# Antibody mutations against a Micromonospora BON domain-containing protein

Target: MVLPWPFPDDDARPSEPSPTPPGNDDRRIAAEVTQRLNGNRLTRRQRIVVEVQNRVVILGGTVESPDVRLTAGELAWGVHGVADVCNTLRLTNRQRPRR

Starting antibody Fv, with each chain numbered sequentially: VH: QVQLVQSGAEVKKPGSSVKVSCKASGGTISFYAVSWVRQAPGQGLEWMGWIKVGNGETNYAQKFQGRVIITADESSNTAYMELNSLKSEDTAVYYCAKHGPLITSSGIYTFGLQMSIWGQGTMVTVSS VL: DIVLTQTPLSLPVSLGDQASISCRSSQSLLHSNGNNYLHWYLQKPGQSPKLLIYKASNRASGVPDRFSGSGSGTDFTLKISRVEAEDLGVYFCSQTLLVSPITFGAGTKLELK

This is the structural model for those sequences.
Amino acid sequence: MVLPWPFPDDDARPSEPSPTPPGNDDRRIAAEVTQRLNGNRLTRRQRIVVEVQNRVVILGGTVESPDVRLTAGELAWGVHGVADVCNTLRLTNRQRPRR
Amino acid sequence: QVQLVQSGAEVKKPGSSVKVSCKASGGTISFYAVSWVRQAPGQGLEWMGWIKVGNGETNYAQKFQGRVIITADESSNTAYMELNSLKSEDTAVYYCAKHGPLITSSGIYTFGLQMSIWGQGTMVTVSS
Amino acid sequence: DIVLTQTPLSLPVSLGDQASISCRSSQSLLHSNGNNYLHWYLQKPGQSPKLLIYKASNRASGVPDRFSGSGSGTDFTLKISRVEAEDLGVYFCSQTLLVSPITFGAGTKLELK
Repeated sequence: MVLPWPFPDDDARPSEPSPTPPGNDDRRIAAEVTQRLNGNRLTRRQRIVVEVQNRVVILGGTVESPDVRLTAGELAWGVHGVADVCNTLRLTNRQRPRR
Repeated sequence: QVQLVQSGAEVKKPGSSVKVSCKASGGTISFYAVSWVRQAPGQGLEWMGWIKVGNGETNYAQKFQGRVIITADESSNTAYMELNSLKSEDTAVYYCAKHGPLITSSGIYTFGLQMSIWGQGTMVTVSS
Repeated sequence: DIVLTQTPLSLPVSLGDQASISCRSSQSLLHSNGNNYLHWYLQKPGQSPKLLIYKASNRASGVPDRFSGSGSGTDFTLKISRVEAEDLGVYFCSQTLLVSPITFGAGTKLELK
């Protein structure tokens, strides 16, 4: 489907110097996002990495479908205190592996 | 095509309250946040607060804490802002604005608090 | 609160001029994820604001490429390479790094000489 929105920024994954450790609120957010991902039928079987920094949730890893990617972003957004979700999940490569 | 349509202009007396509605059409607001921003005549923009429609989380600017109530009704696709104990300095145009999302061609959602779509504004005049 | 200081407050131009508007933040808007949480809006006379640029440098849908945003950290610039009549109005920068409160600059009025 063609959407009316502009393309978002390409999330640079900068090699910034070591970030400030997460505060208590970021740890709560990360725990809640992880809990929601583990409790949802579409996302619980996926290897999704959750990082939270200053109320921004970063979702990384690989998922099976666009629907799973969208659902993961929505679950993260729904956690109290989240200011942004940078959903960088990639779709699984469907190429058959060689033996 | 998402549009935000606000309720009509209001004239109020000091000490009263106003409730402005912001109805979305052409798409749901259930997965987004809606901010309220006001602009006094000849002045700049002043953010009042936002609501995440899907979970009810609100955040208010400290200046309005205790006087503003922001709500939403998912079934009617409408957000509301109520401002109590009105004063003459509350005379302004009140805008609702929908935050993100920005969706890449790959279907990645970025949910941010940039205000991508704005309502037409509602003039509220407070005069004795 | 994060204070955004815009300069100039009034920018008289002739059509076809290049225009440059500055926004300086009291705190860095650069997040550890590499994004700058600064956005630009245009409010034309009698209209609601419209999003032009988000996260410092990304043009919103339908925004002509004569608009560009740049900068990082505390200093940001909006440039218009060739001003057209439809570009006249008030430009606001806004930050969403701290979401309580979201704040705006005071605005820059782009107007004909």

All structures and binding outcomes here come from prediction, not measurement.

## Light S32Y

Light S32, in CDR-L1, hydrogen-bonds to target Q53. Is S32Y predicted to strengthen or weaken binding?

Result: Neither; predicted binding stays about the same, and the starting design remains the incumbent. Tyrosine packs against Q53, perhaps offsetting the lost bond. The antibody shifts, and heavy Y109 forms a backbone hydrogen bond with target N87.

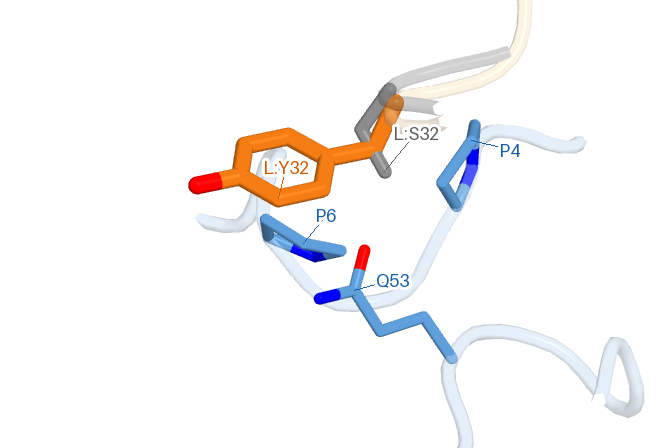
Light S32Y near target Q53, with the old side chain gray, the new one orange and target residues blue. These views use one predicted model apiece and draw its polar contacts as dashes; the description keeps to bonds found in a majority of the models.

## Heavy I103K

Heavy I103, in CDR-H3, has no lasting target contact. Is the effect of I103K on predicted affinity positive, negative, or null?

Result: Null, so it is not kept. The pose moves, but lysine finds no steady partner either.

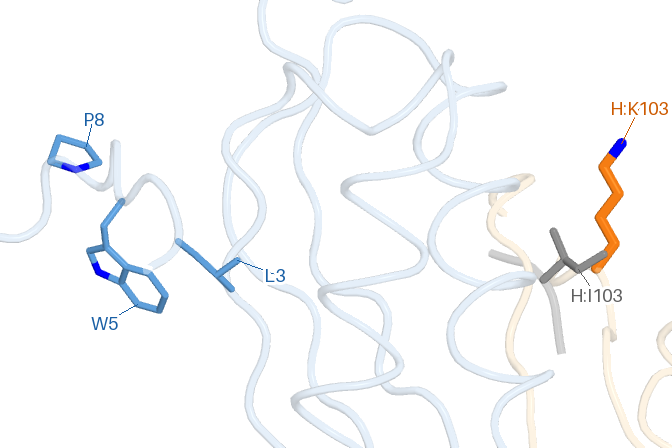
Heavy I103K with target L3, W5 and P8.

## Heavy Y32L/I103V/G107Y and light S61V

Of these residues, only heavy G107 in CDR-H3 reaches the target, grazing R69. Is the combination likely to harm binding?

Result: No, likely neutral, and the incumbent stays. In a shifted pose, heavy Y107 packs and hydrogen-bonds through its backbone with target R69, heavy L32 brushes W77, and heavy Y109 again pairs with N87's backbone. Extra contacts need not improve a prediction.

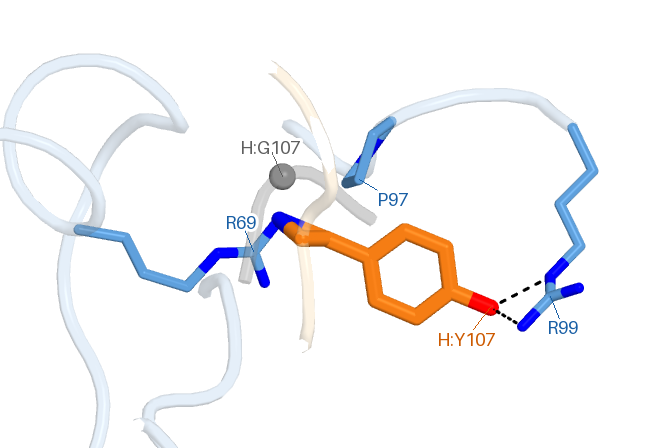
Heavy G107Y with target R69, P97 and R99.

## Heavy Y109E

Heavy Y109, in CDR-H3, packs against L70 on the target's helix. Does Y109E make a better or a worse predicted binder?

Result: A far better one, and the new incumbent. In a shifted pose, glutamate pairs backbones with target N87 and makes a further hydrogen bond to it. Heavy I108 packs on target T88, and heavy T110 and F111 hydrogen-bond to D84, while heavy L113 leaves A83.

The backbone pairing with N87 appeared earlier without benefit, so the gain probably reflects the polar side chain and the loop's closer fit along this strand.

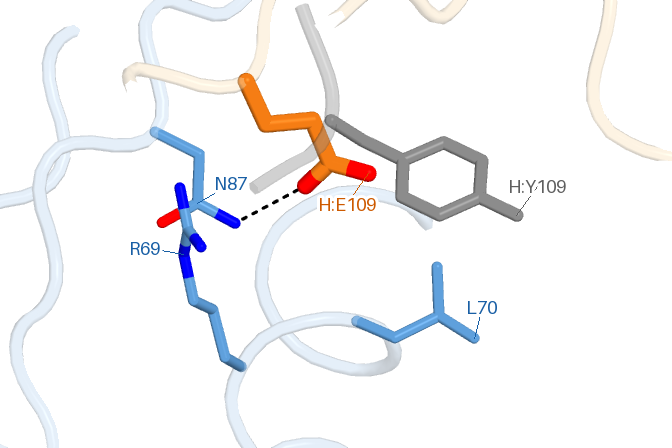
Heavy Y109E with target R69, L70 and N87.

## Heavy K52W/N55T/F111L and light K55Y

In CDR-H2, heavy K52 hydrogen-bonds to the target backbone at W77, V79 and V82, and heavy N55 at G78. Heavy F111 packs against target G73, E74, W77 and V85, while light K55 forms a salt bridge with D84. Should this be considered a gain-of-binding variant?

Result: No, predicted binding falls sharply, and it is dropped. No reliable complex emerges. Both lysine charges and an aromatic anchor vanish together, so no single mutation can be blamed.

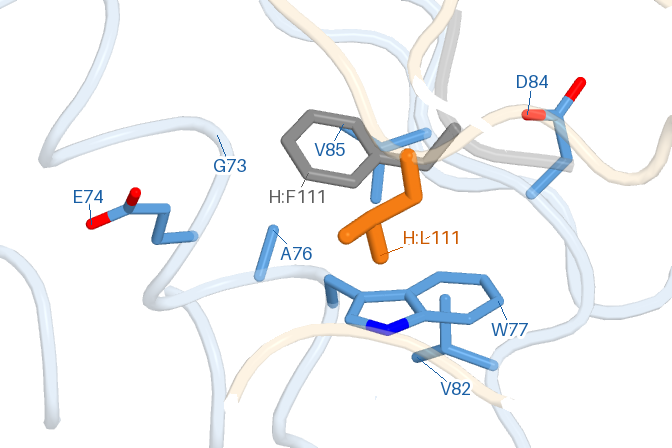
Heavy F111L, overlaid on the earlier pose, with target G73, E74, W77 and V85.

## Heavy F31L

Heavy F31, in CDR-H1, packs against target E74 and hydrogen-bonds through its backbone to W77. Is F31L predicted to strengthen or weaken binding?

Result: Predicted to weaken it, so the incumbent stands. The backbone bond survives, but the E74 packing goes, as does heavy L113's contact with W77. Leucine probably covers less of the helix than the ring does.

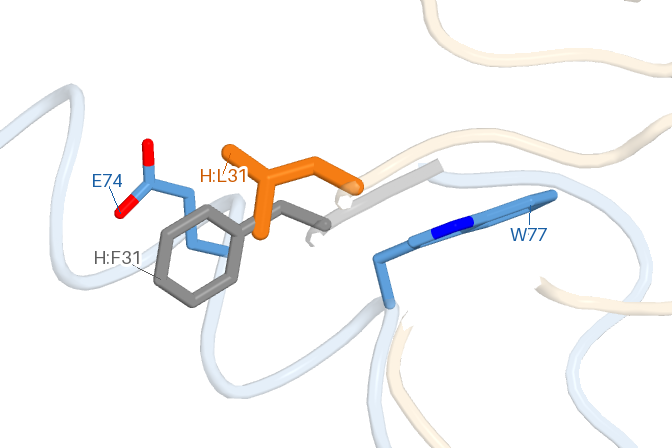
Heavy F31L with target E74 and W77.

## Heavy F31Y/N55D/S106D/E109Y

Heavy F31 contacts target E74 and W77, heavy N55 contacts G78 and H80, and heavy E109 bonds to N87. Heavy S106 has no steady partner. Is the effect on predicted affinity positive, negative, or null?

Result: Strongly negative, and the variant is discarded. Its placement on the target is uncertain. Undoing Y109E plausibly contributes, but the starting design docks with that tyrosine, so the other mutations probably matter too.

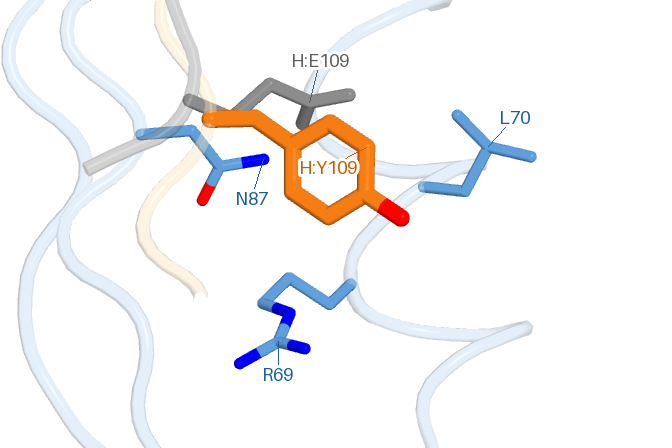
Heavy E109Y with target R69, L70 and N87.

## Light S100Y

Light S100, in CDR-L3, makes no persistent target contact. Is S100Y likely to harm binding?

Result: Yes, likely very harmful, and it is not kept. Tyrosine gains no partner, while neighboring light V99 loses target A83, and heavy E109 and T110 lose hydrogen bonds to N87 and D84. The bulky ring may disturb the loops indirectly.

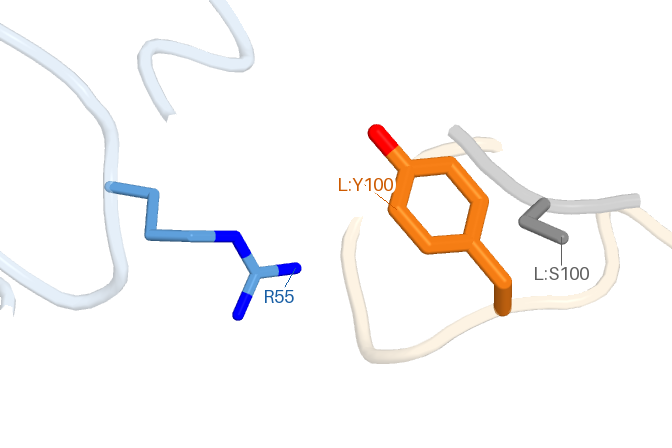
Light S100Y with target R55.

## Heavy E57W

Heavy E57, in CDR-H2, packs against target H80 and hydrogen-bonds to G81's backbone. Would E57W give a better or a worse predicted binder?

Result: A worse binder, leaving the incumbent in place. Tryptophan packs on H80 and G81 without the hydrogen bond. The antibody shifts, gaining packing at target A83 and C86 but losing it at E74, along with hydrogen bonds to N87 and D84. The added packing apparently cannot compensate.

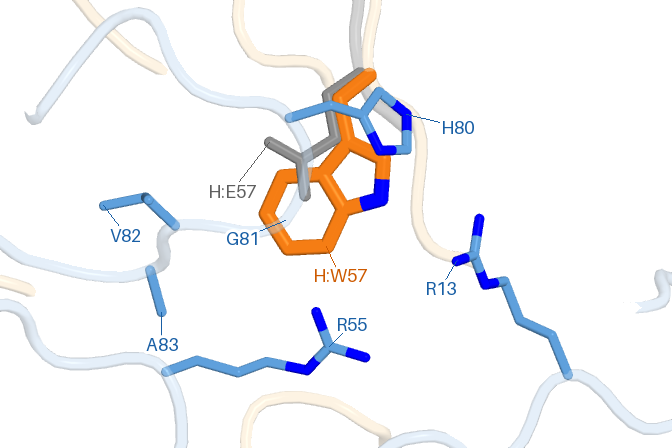
Heavy E57W with target H80, G81, V82 and A83.

## Heavy K52R

Heavy K52 lies against target W77 and bonds to the backbone where the helix ends. Does K52R count as a gain-of-binding variant?

Result: No, it is predicted to lose much of its binding and is dropped. No dependable pose is found. Arginine keeps the charge, but its broad, flat tip may not fit among the carbonyls that surround lysine's compact amine.

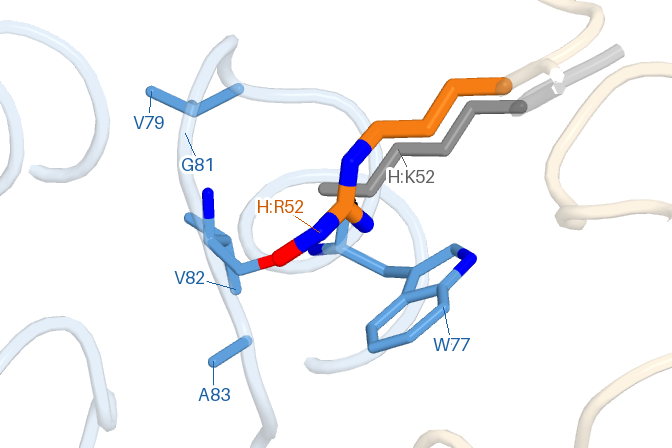
Heavy K52R with target W77, V79 and V82.

## Heavy F31L/A33G/T104D and light N33S

Heavy F31 contacts target E74 and W77, heavy A33 grazes W77, and heavy T104 has no steady contact. Light N33, in CDR-L1, brushes target Q53, V56, I58 and C86. Is this variant predicted to strengthen or weaken binding?

Result: Predicted to strengthen it, and it becomes the incumbent. Light S33 hydrogen-bonds through its backbone to target Q53. Heavy L31 and D104 have no steady contacts, heavy G33 still grazes W77, and heavy L113 leaves it. The unchanged heavy Y32 now packs and hydrogen-bonds with E74 and bonds through its backbone to W77.

Y32 seems to take over F31's role, which may explain why F31L, unfavorable alone, is tolerated here. No individual mutation can be credited.

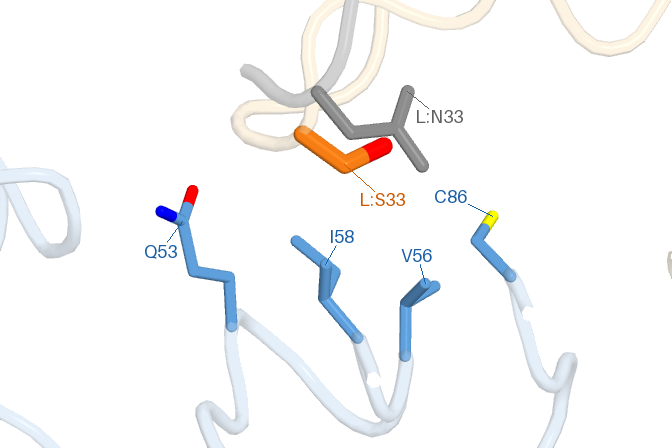
Light N33S with target Q53, V56, I58 and C86.

## Heavy K52M

Heavy K52 still bonds to the backbone of target W77, V79 and V82. Is the effect of K52M on predicted affinity positive, negative, or null?

Result: Strongly negative; the incumbent stays. The variant has no trustworthy pose. Methionine resembles lysine in shape but cannot donate those hydrogen bonds. Taken with K52R, this suggests that both the amine and its geometry matter.

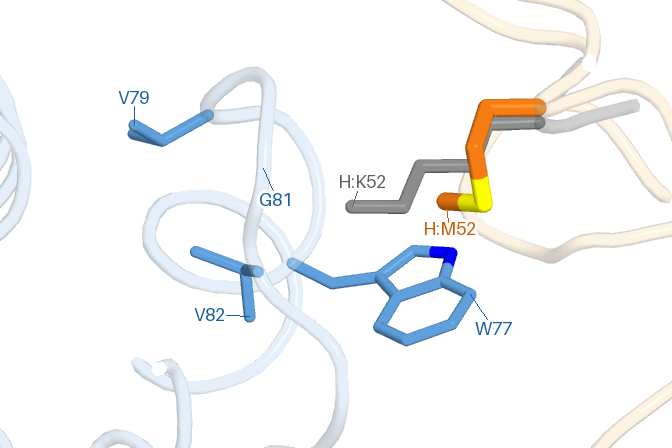
Heavy K52M, overlaid on the earlier pose, with target W77, V79 and V82.

## Heavy E57K

Heavy E57 retains its contacts with target H80 and G81. Is E57K likely to harm binding?

Result: Yes, likely severely, and it is set aside. The complex cannot be modelled with confidence. Lysine cannot accept a backbone hydrogen bond, and its charge may repel nearby heavy K52.

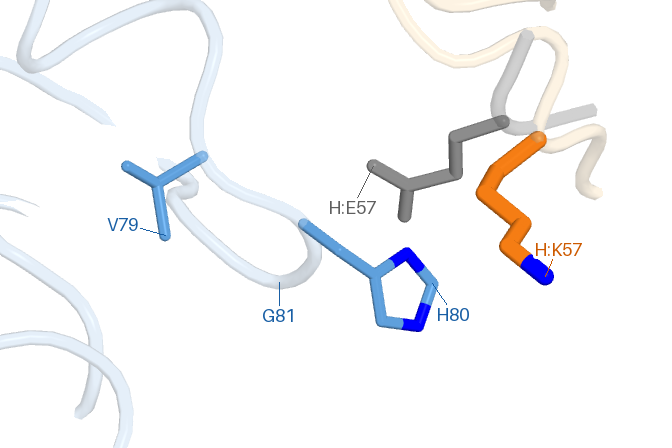
Heavy E57K with target V79, H80 and G81.

## Heavy G112V

Heavy G112, in CDR-H3, hydrogen-bonds through its backbone to target D84. Does G112V make a better or a worse predicted binder?

Result: A much worse one, so it is not kept. Valine only skims D84, the antibody shifts, and heavy Y32 loses its hold on target E74 and W77. A branched side chain probably crowds the site or restricts the loop's shape.

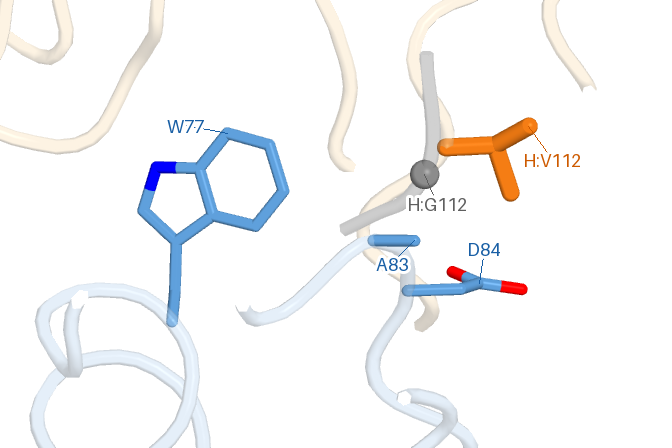
Heavy G112V with target W77, A83 and D84.

## Heavy E57P

Heavy E57 bonds to G81 in the target loop following the helix. Should E57P be considered a gain-of-binding variant?

Result: No, predicted binding drops steeply, and the incumbent stands. Proline keeps the H80 packing and heavy W50 gains contact with target W77, but the G81 bond disappears. None of the replacements tried here has a side chain that accepts this bond, which may be their shared weakness.

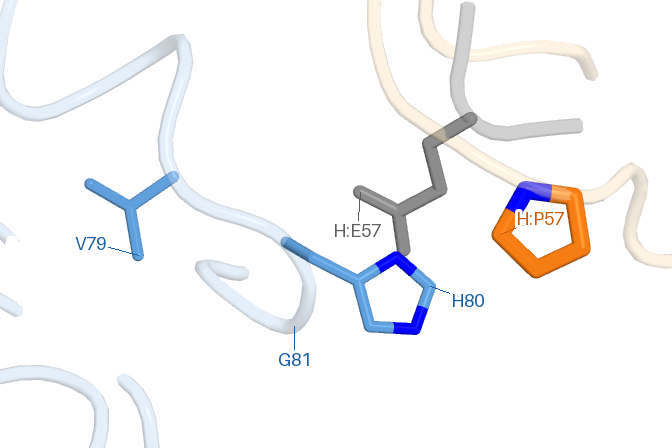
Heavy E57P with target V79, H80 and G81.

## What the predictions favor

The best design carries heavy F31L/A33G/T104D/Y109E and light N33S, and is predicted to bind far better than the start.

Final sequence: VH: QVQLVQSGAEVKKPGSSVKVSCKASGGTISLYGVSWVRQAPGQGLEWMGWIKVGNGETNYAQKFQGRVIITADESSNTAYMELNSLKSEDTAVYYCAKHGPLIDSSGIETFGLQMSIWGQGTMVTVSS VL: DIVLTQTPLSLPVSLGDQASISCRSSQSLLHSSGNNYLHWYLQKPGQSPKLLIYKASNRASGVPDRFSGSGSGTDFTLKISRVEAEDLGVYFCSQTLLVSPITFGAGTKLELK

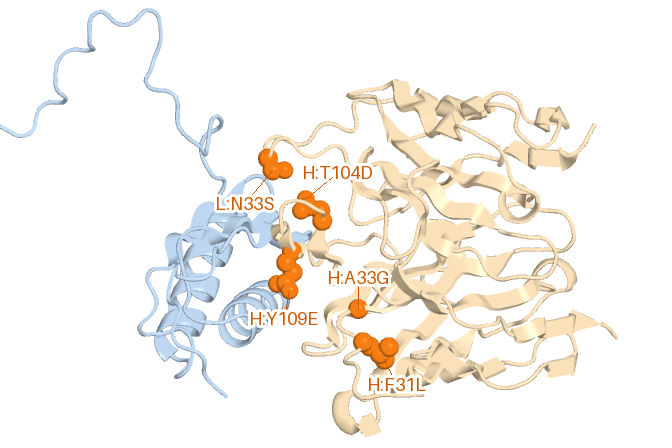
The final complex, with the target pale blue, the antibody pale orange and changed side chains as orange spheres.

Along the target strand from D84 to N87, the predictions favor close hydrogen bonding by CDR-H3, with glutamate at heavy 109 and glycine at heavy 112. Target D84 also takes bonds from heavy T110, light Y37 and light K55. The helix around E74 and W77 is covered by aromatic heavy Y32 and F111, while light H31, S32 and S33 bond around target Q53.

The helix end and following loop favor lysine at heavy 52 and glutamate at heavy 57, both bonding to the target backbone. The predictions argue against replacing either, even with a similar residue at heavy 52, and against adding bulk at heavy 112 or light 100.